Design review: a nanobody against a putative bacterial aldolase

A phenylalanine on a helix, with an arginine and a glutamate for neighbours, stands out in this largely charged site on a putative bacterial 4-hydroxy-4-methyl-2-oxoglutarate aldolase.

Target sequence: MSYDPAYLDRIAEHLYSSVLADILDDHGYRQQVLDHEVRPLYNGAKVAGRAATMLAVEVSKLPDNPYEQLMELLDGIVPGEVVVGAVQSRANAAIWGELLSTHTRAKGGRGVVLDGLSRDSWGIAEMKFPVFARGLSPADSKGRLEVIAIRGTIPVAGVSVSNGDLLLADEDGVVVVPRDVEDEVIRLAFEKVSGEDVMRDILRKGANLRAVFKEHGIL

Starting nanobody (VHH): EVQLVESGGGLVQAGGSLRLSCAASGFTISSYKTTWYRQAPGKEREWVAAIFSDGYTNYADSVKGRFTISRDNSKNTVYLQMNSLKPEDTAVYYCNVKRYRAGRIVESYWGQGTQVTVSS

A model of the two together, with the target as the first chain:
Amino acid sequence: MSYDPAYLDRIAEHLYSSVLADILDDHGYRQQVLDHEVRPLYNGAKVAGRAATMLAVEVSKLPDNPYEQLMELLDGIVPGEVVVGAVQSRANAAIWGELLSTHTRAKGGRGVVLDGLSRDSWGIAEMKFPVFARGLSPADSKGRLEVIAIRGTIPVAGVSVSNGDLLLADEDGVVVVPRDVEDEVIRLAFEKVSGEDVMRDILRKGANLRAVFKEHGIL
Amino acid sequence: EVQLVESGGGLVQAGGSLRLSCAASGFTISSYKTTWYRQAPGKEREWVAAIFSDGYTNYADSVKGRFTISRDNSKNTVYLQMNSLKPEDTAVYYCNVKRYRAGRIVESYWGQGTQVTVSS
Repeated sequence: MSYDPAYLDRIAEHLYSSVLADILDDHGYRQQVLDHEVRPLYNGAKVAGRAATMLAVEVSKLPDNPYEQLMELLDGIVPGEVVVGAVQSRANAAIWGELLSTHTRAKGGRGVVLDGLSRDSWGIAEMKFPVFARGLSPADSKGRLEVIAIRGTIPVAGVSVSNGDLLLADEDGVVVVPRDVEDEVIRLAFEKVSGEDVMRDILRKGANLRAVFKEHGIL
Repeated sequence: EVQLVESGGGLVQAGGSLRLSCAASGFTISSYKTTWYRQAPGKEREWVAAIFSDGYTNYADSVKGRFTISRDNSKNTVYLQMNSLKPEDTAVYYCNVKRYRAGRIVESYWGQGTQVTVSS
């Protein structure tokens, strides 16, 4: 498992969510794409990184030690990580914002993926820090949401995400790659994208789809 | 002016070797992903081997173990060492370079090609 920026940069630069999803499907991992409602906060946001997981729940009053788990996670961010949060509440409150983005980037965090809401979309877009969320709310999490677990395995927008899992998030969505198959999936993905210019040229010439599929096995 | 020039092609007997060169001018080749493609007469172009800006390499199944892609940054050149050549390796070989920004291809340049002919 590599947190090496060069590895993660190569993935983000050359791969895309649908190629990973296709290869994961071929390996029997057909539930690795987050719900389509998890979207980038600004056009062109893209990130590859290692999940740093957190789980939040609704609260009705401020706990004695608010933000304790959240602060522990974020102070412990290492280079190569992407914060991955699941908010188990429909409360109209943001768990994330610009100041947390500023801190996370300073620690070498590469981005954020939330099954939940964010705020400060303009500031986040200005800093070009990749954040993906279900939507936006100006309301703060204080007294509404609390992070209660970090660095575990959590359900995130329909996908089981373990701490340290590789993910790729782009304009089409978020794909999570299980550790057990990462090396093979990534190797095959690089091979597949190297061949795509050929397939595109063949199809531009009006080639028979049946013949193309029979020879190459893809579309 | 941006230019890619392939060289090193020729006629070789089956089992022989050739080294192809893809020399770049007007840009720094190590900032690009370089891919060798080939096209046999009457066939579609196919990918052969690639070297990424960080030095990672990969190969098509048909050439694994026989071909090696490499880069010499001081000469601004990518090479394809082709060993154990077979008649089915006969093709025009092209190099292509691509640069990416935010995951999108923003530059792509092709060379003119070099002929490789493998006699039985």

All structures and binding effects here are computed, and none has been measured. Residues are numbered sequentially along each chain, not by an antibody scheme. Each round makes one mutation in the reference, meaning the best binder so far.

Round 1 makes Lys98→Met in CDR3, and predicted affinity holds about level. The lysine forms a salt bridge with target Asp197, whereas methionine rests against Asp197 and Asp201. Binder Ile105 and Trp110 also gain contact with target Asp197 and Val198, respectively. The added packing may roughly repay the lost charge pair. The reference keeps Lys98.

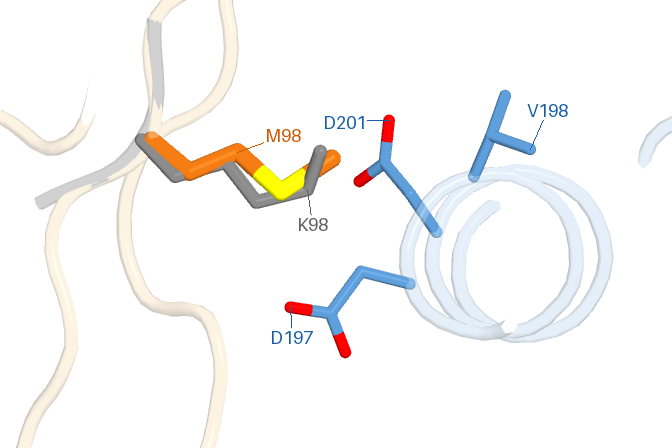
Lys98→Met with the old binder laid onto the new pose, showing the old side chain in gray, the new one in orange and target Asp197, Val198 and Asp201 in blue. Here and below, any dashes link polar atoms that lie close in one sampled model; the text goes by what most predictions agree on, which may be fewer bonds.

In round 2, Tyr100→Ser in CDR3 is predicted to be very harmful. The tyrosine lies against target Glu13 and His14, and with serine the binder can no longer be placed reliably on the target. Serine is probably too small to cover the surface that the ring occupies. Tyr100 stays.

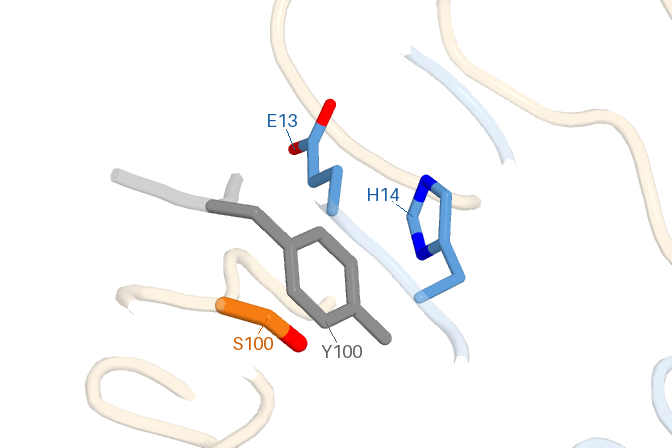
Tyr100→Ser beside target Glu13 and His14.

Round 3 tries Gly103→Ile in CDR3, and predicted affinity falls steeply. Glycine only grazes target Ala12, Glu13 and Lys46, yet the isoleucine variant has no dependable binding mode. A branched side chain may not fit there, or the loop may need backbone angles that glycine adopts most easily. The mutation is dropped.

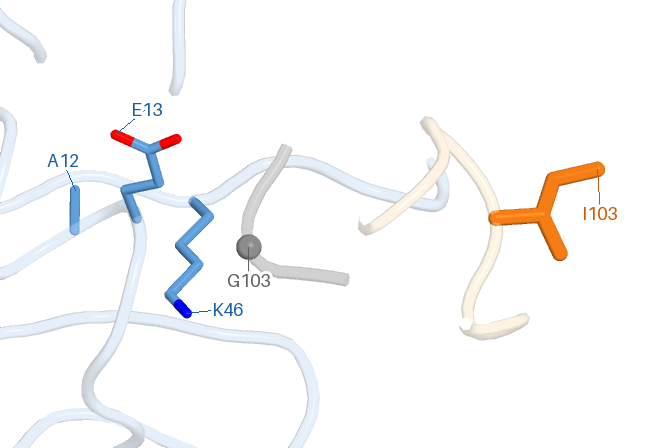
Gly103→Ile, with the variant laid onto the earlier pose near target Ala12, Glu13 and Lys46.

Tyr59→Phe in CDR2, the mutation of round 4, is predicted to be helpful. It removes a hydroxyl at the edge of the interface, where either residue makes only marginal contact with target Glu191. The contacts do not explain the gain. Phe59 enters the reference.

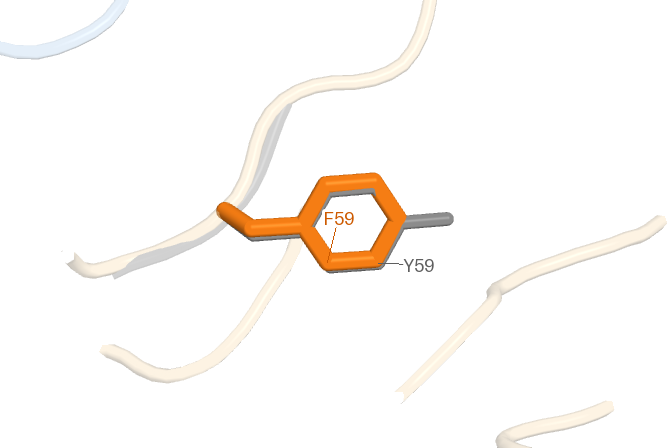
Tyr59→Phe, with no target residue near enough to draw.

With Asn58→Leu in CDR2, round 5 leaves predicted affinity about the same. Asparagine hydrogen-bonds to target Ser194 and the backbone of Phe190. Leucine gives up those bonds and leans on Phe190 and Glu191, apparently an even trade of polar contact for nonpolar packing. The reference is unchanged.

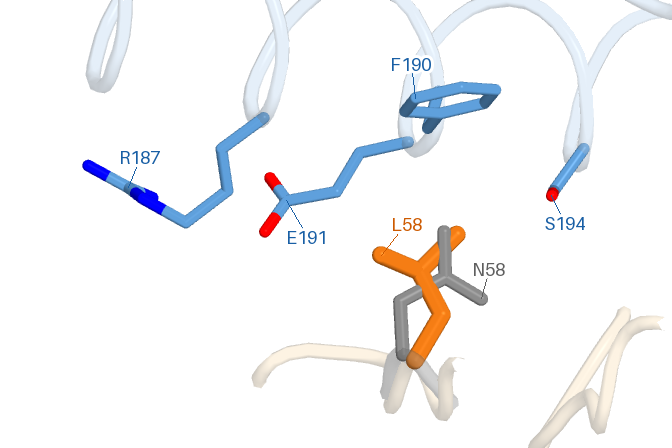
Asn58→Leu among target Arg187, Phe190, Glu191 and Ser194.

Round 6 makes Asn58→Ile at the same position, and predicted affinity rises. Isoleucine also exchanges the hydrogen bonds for packing against target Phe190 and Glu191, while binder Tyr37 loses contact with target Asp197. Since leucine reaches the same partners without a gain, hydrophobicity alone is an unlikely explanation. Isoleucine branches closer to the backbone, which may suit the local strand or fit this patch more snugly. Ile58 is carried forward with Phe59.

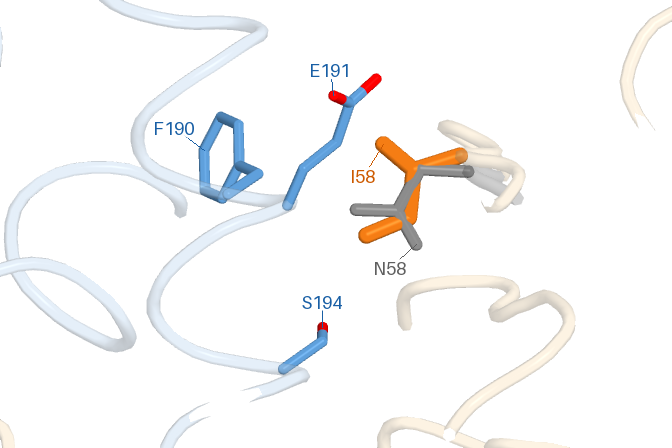
Asn58→Ile next to target Phe190, Glu191 and Ser194.

In round 7, Ala102→Ser in CDR3 is predicted to be harmless, with no clear benefit. Alanine skims target Lys46, and serine forms a backbone hydrogen bond to it. Binder Gly103 gains a backbone-to-backbone bond with target Glu13, and binder Lys98 settles against target Asp197. The new bonds do not use the serine hydroxyl, and a longer set of contacts need not mean a better design. Ala102 stays.

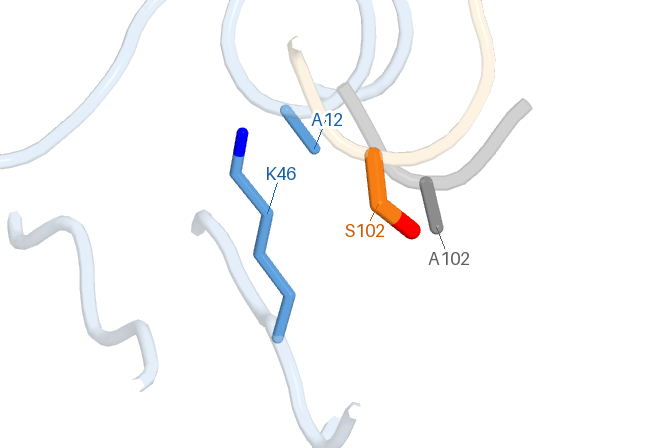
Ala102→Ser near target Ala12 and Lys46.

Round 8 tests Phe59→Asn in CDR2, and predicted affinity is essentially unchanged. Asparagine, like phenylalanine, hardly reaches target Glu191, and the backbone bond between binder Gly103 and target Glu13 appears here too. That a small polar residue serves about as well argues against a hydrophobic contact as the source of the gain in round 4. The reference retains Phe59.

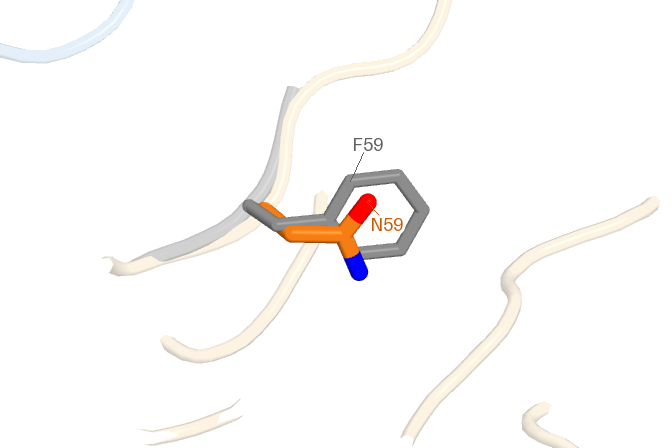
Phe59→Asn, with no target residue within drawing distance.

Round 9 applies Lys98→Met to the reference that now carries Ile58 and Phe59, and the mutation is predicted to be helpful. As before, the salt bridge to target Asp197 gives way to packing against Asp197 and Asp201. This time binder Tyr100 gains both packing and a hydrogen bond with target Asp197, and binder Tyr37 bonds to the backbone of target Ser194. Binder Glu44 and Asp54 lose their packing against target Ile202 and Arg10, respectively.

Tyr100 may be replacing the lysine as the aspartate's polar partner, a gain not seen in round 1. A mutation that is neutral in one background can therefore be worth repeating in another. Met98 joins the reference.

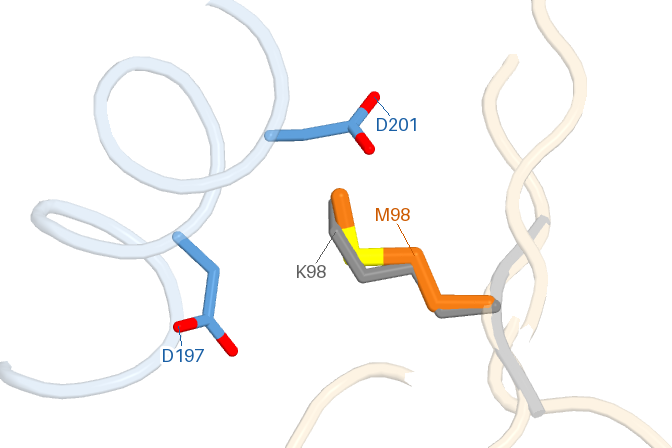
Lys98→Met by target Asp197 and Asp201, with the old binder laid onto the new pose.

Round 10 brings Gly103→Tyr in CDR3, and predicted affinity falls sharply. In the reference, glycine bonds backbone to backbone with target Glu13, while tyrosine merely brushes target Glu171. Binder Tyr100 also loses contact with Glu13, and binder Ala102 loses its backbone bond to target Lys46. Together with the isoleucine result, this suggests that bulk at position 103 unseats the surrounding loop. Glycine is kept.

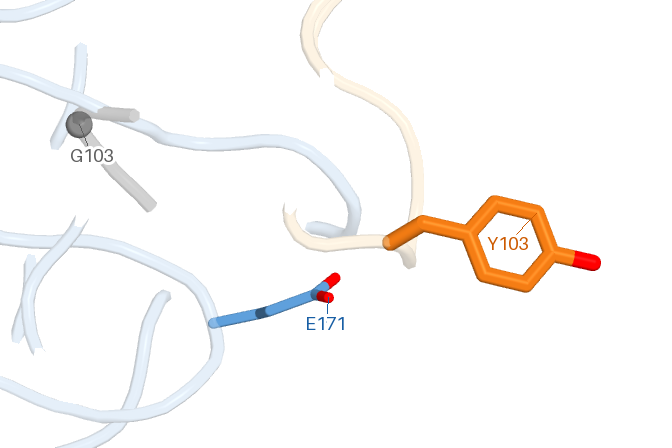
Gly103→Tyr and target Glu171, with the old binder laid onto the new pose.

Ala102→Gly in CDR3, tried in round 11, is predicted to be harmless. Both residues make the backbone hydrogen bond to target Lys46. Alanine, serine and glycine all fare about alike, as would be expected if this position works through its main chain. The reference stays as it is.

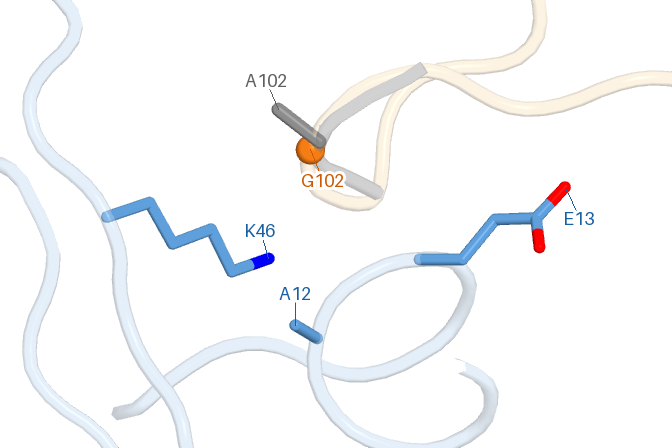
Ala102→Gly alongside target Ala12, Glu13 and Lys46.

In round 12, Glu107→Tyr in CDR3 is predicted to be harmful. Glutamate has only a glancing contact with target Arg204, and tyrosine finds no lasting partner. Binder Asp54 regains its packing against target Arg10, but this does not make up the difference. The glutamate may offer a longer-range attraction to Arg204, though so faint a contact leaves the cause uncertain. Glu107 remains.

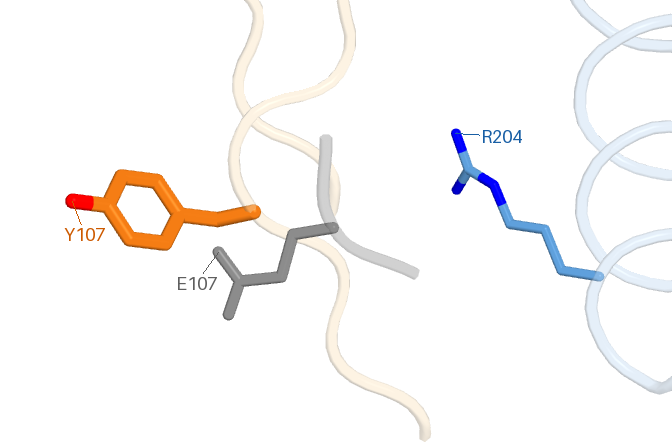
Glu107→Tyr near target Arg204.

Round 13 makes Asp54→Gln in CDR2, and predicted affinity falls by a large margin. Aspartate forms a salt bridge with target Arg10, whereas the longer, neutral glutamine scarcely meets Arg10 or Glu13. Losing the charge pair is the likely cause, particularly as it may hold the arginine in place against binder Phe52 and Tyr56. Asp54 is retained.

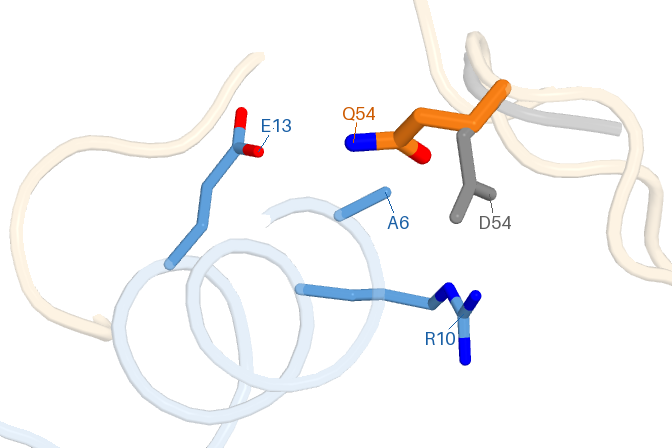
Asp54→Gln with target Ala6, Arg10 and Glu13.

Tyr100→Ile in CDR3 follows in round 14 and is predicted to be harmful. Tyrosine now spans target Glu13, His14 and Asp197 and hydrogen-bonds to the aspartate, while isoleucine reaches only His14. Binder Trp47 also loses contact with target Gly195, and binder Ala102 loses its bond to target Lys46. With serine and isoleucine both unfavorable, the position seems to need the reach of the ring, which neither a hydroxyl nor aliphatic bulk supplies. The tyrosine stays.

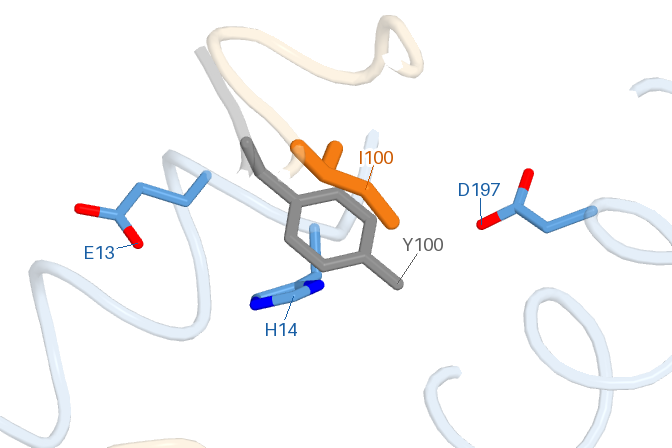
Tyr100→Ile among target Glu13, His14 and Asp197.

Round 15 tries Tyr56→Phe in CDR2, and predicted affinity falls. Either ring sits against target Arg10 and Phe190, but binder Ile58 loses contact with target Glu191, as does binder Ile105 with target Arg200. The hydroxyl has no evident bonding partner on the target, so the local contacts do not explain the loss. A small shift in how the binder sits is one possibility. Tyr56 is kept.

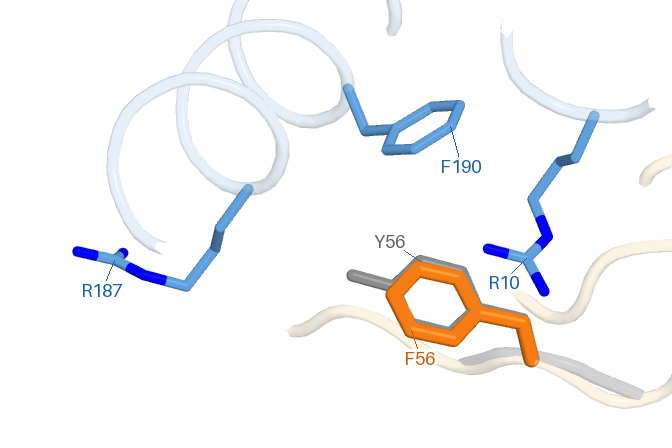
Tyr56→Phe beside target Arg10, Arg187 and Phe190.

The best design overall is the reference set in round 9, which carries Asn58→Ile, Tyr59→Phe and Lys98→Met. Its predicted binding is far better than that of the starting nanobody, and its interface is modelled with confidence.

Final sequence: EVQLVESGGGLVQAGGSLRLSCAASGFTISSYKTTWYRQAPGKEREWVAAIFSDGYTIFADSVKGRFTISRDNSKNTVYLQMNSLKPEDTAVYYCNVMRYRAGRIVESYWGQGTQVTVSS

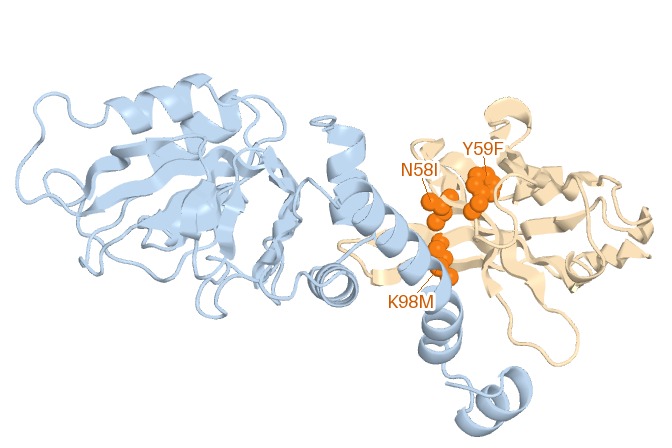
The whole final complex, with the target in pale blue, the binder in pale orange and the side chains that differ from the start as orange spheres.

The predictions favor a binder that bridges the target's helix around Arg10 to His14 and its helix running from Phe190 to Arg204. In CDR2, they favor an aspartate at 54 paired with target Arg10, a tyrosine at 56 across Arg10 and Phe190, and isoleucine over leucine or asparagine at 58. Binder Lys33, Tyr37, Trp47, Phe52, Ile105 and Trp110 also line the modelled interface, but no mutation tests them.

In CDR3, the predictions favor a tyrosine at 100 reaching both helices, a methionine at 98 against target Asp197 and Asp201 once Ile58 and Phe59 are present, and a glycine at 103 with its backbone close to target Glu13. Binder position 102 accepts the small residues tried, and position 59 takes phenylalanine or asparagine about equally. The changes they disfavor most are bulk at 103, serine at 100 and a neutral glutamine at 54, followed by isoleucine at 100, phenylalanine at 56 and tyrosine in place of Glu107.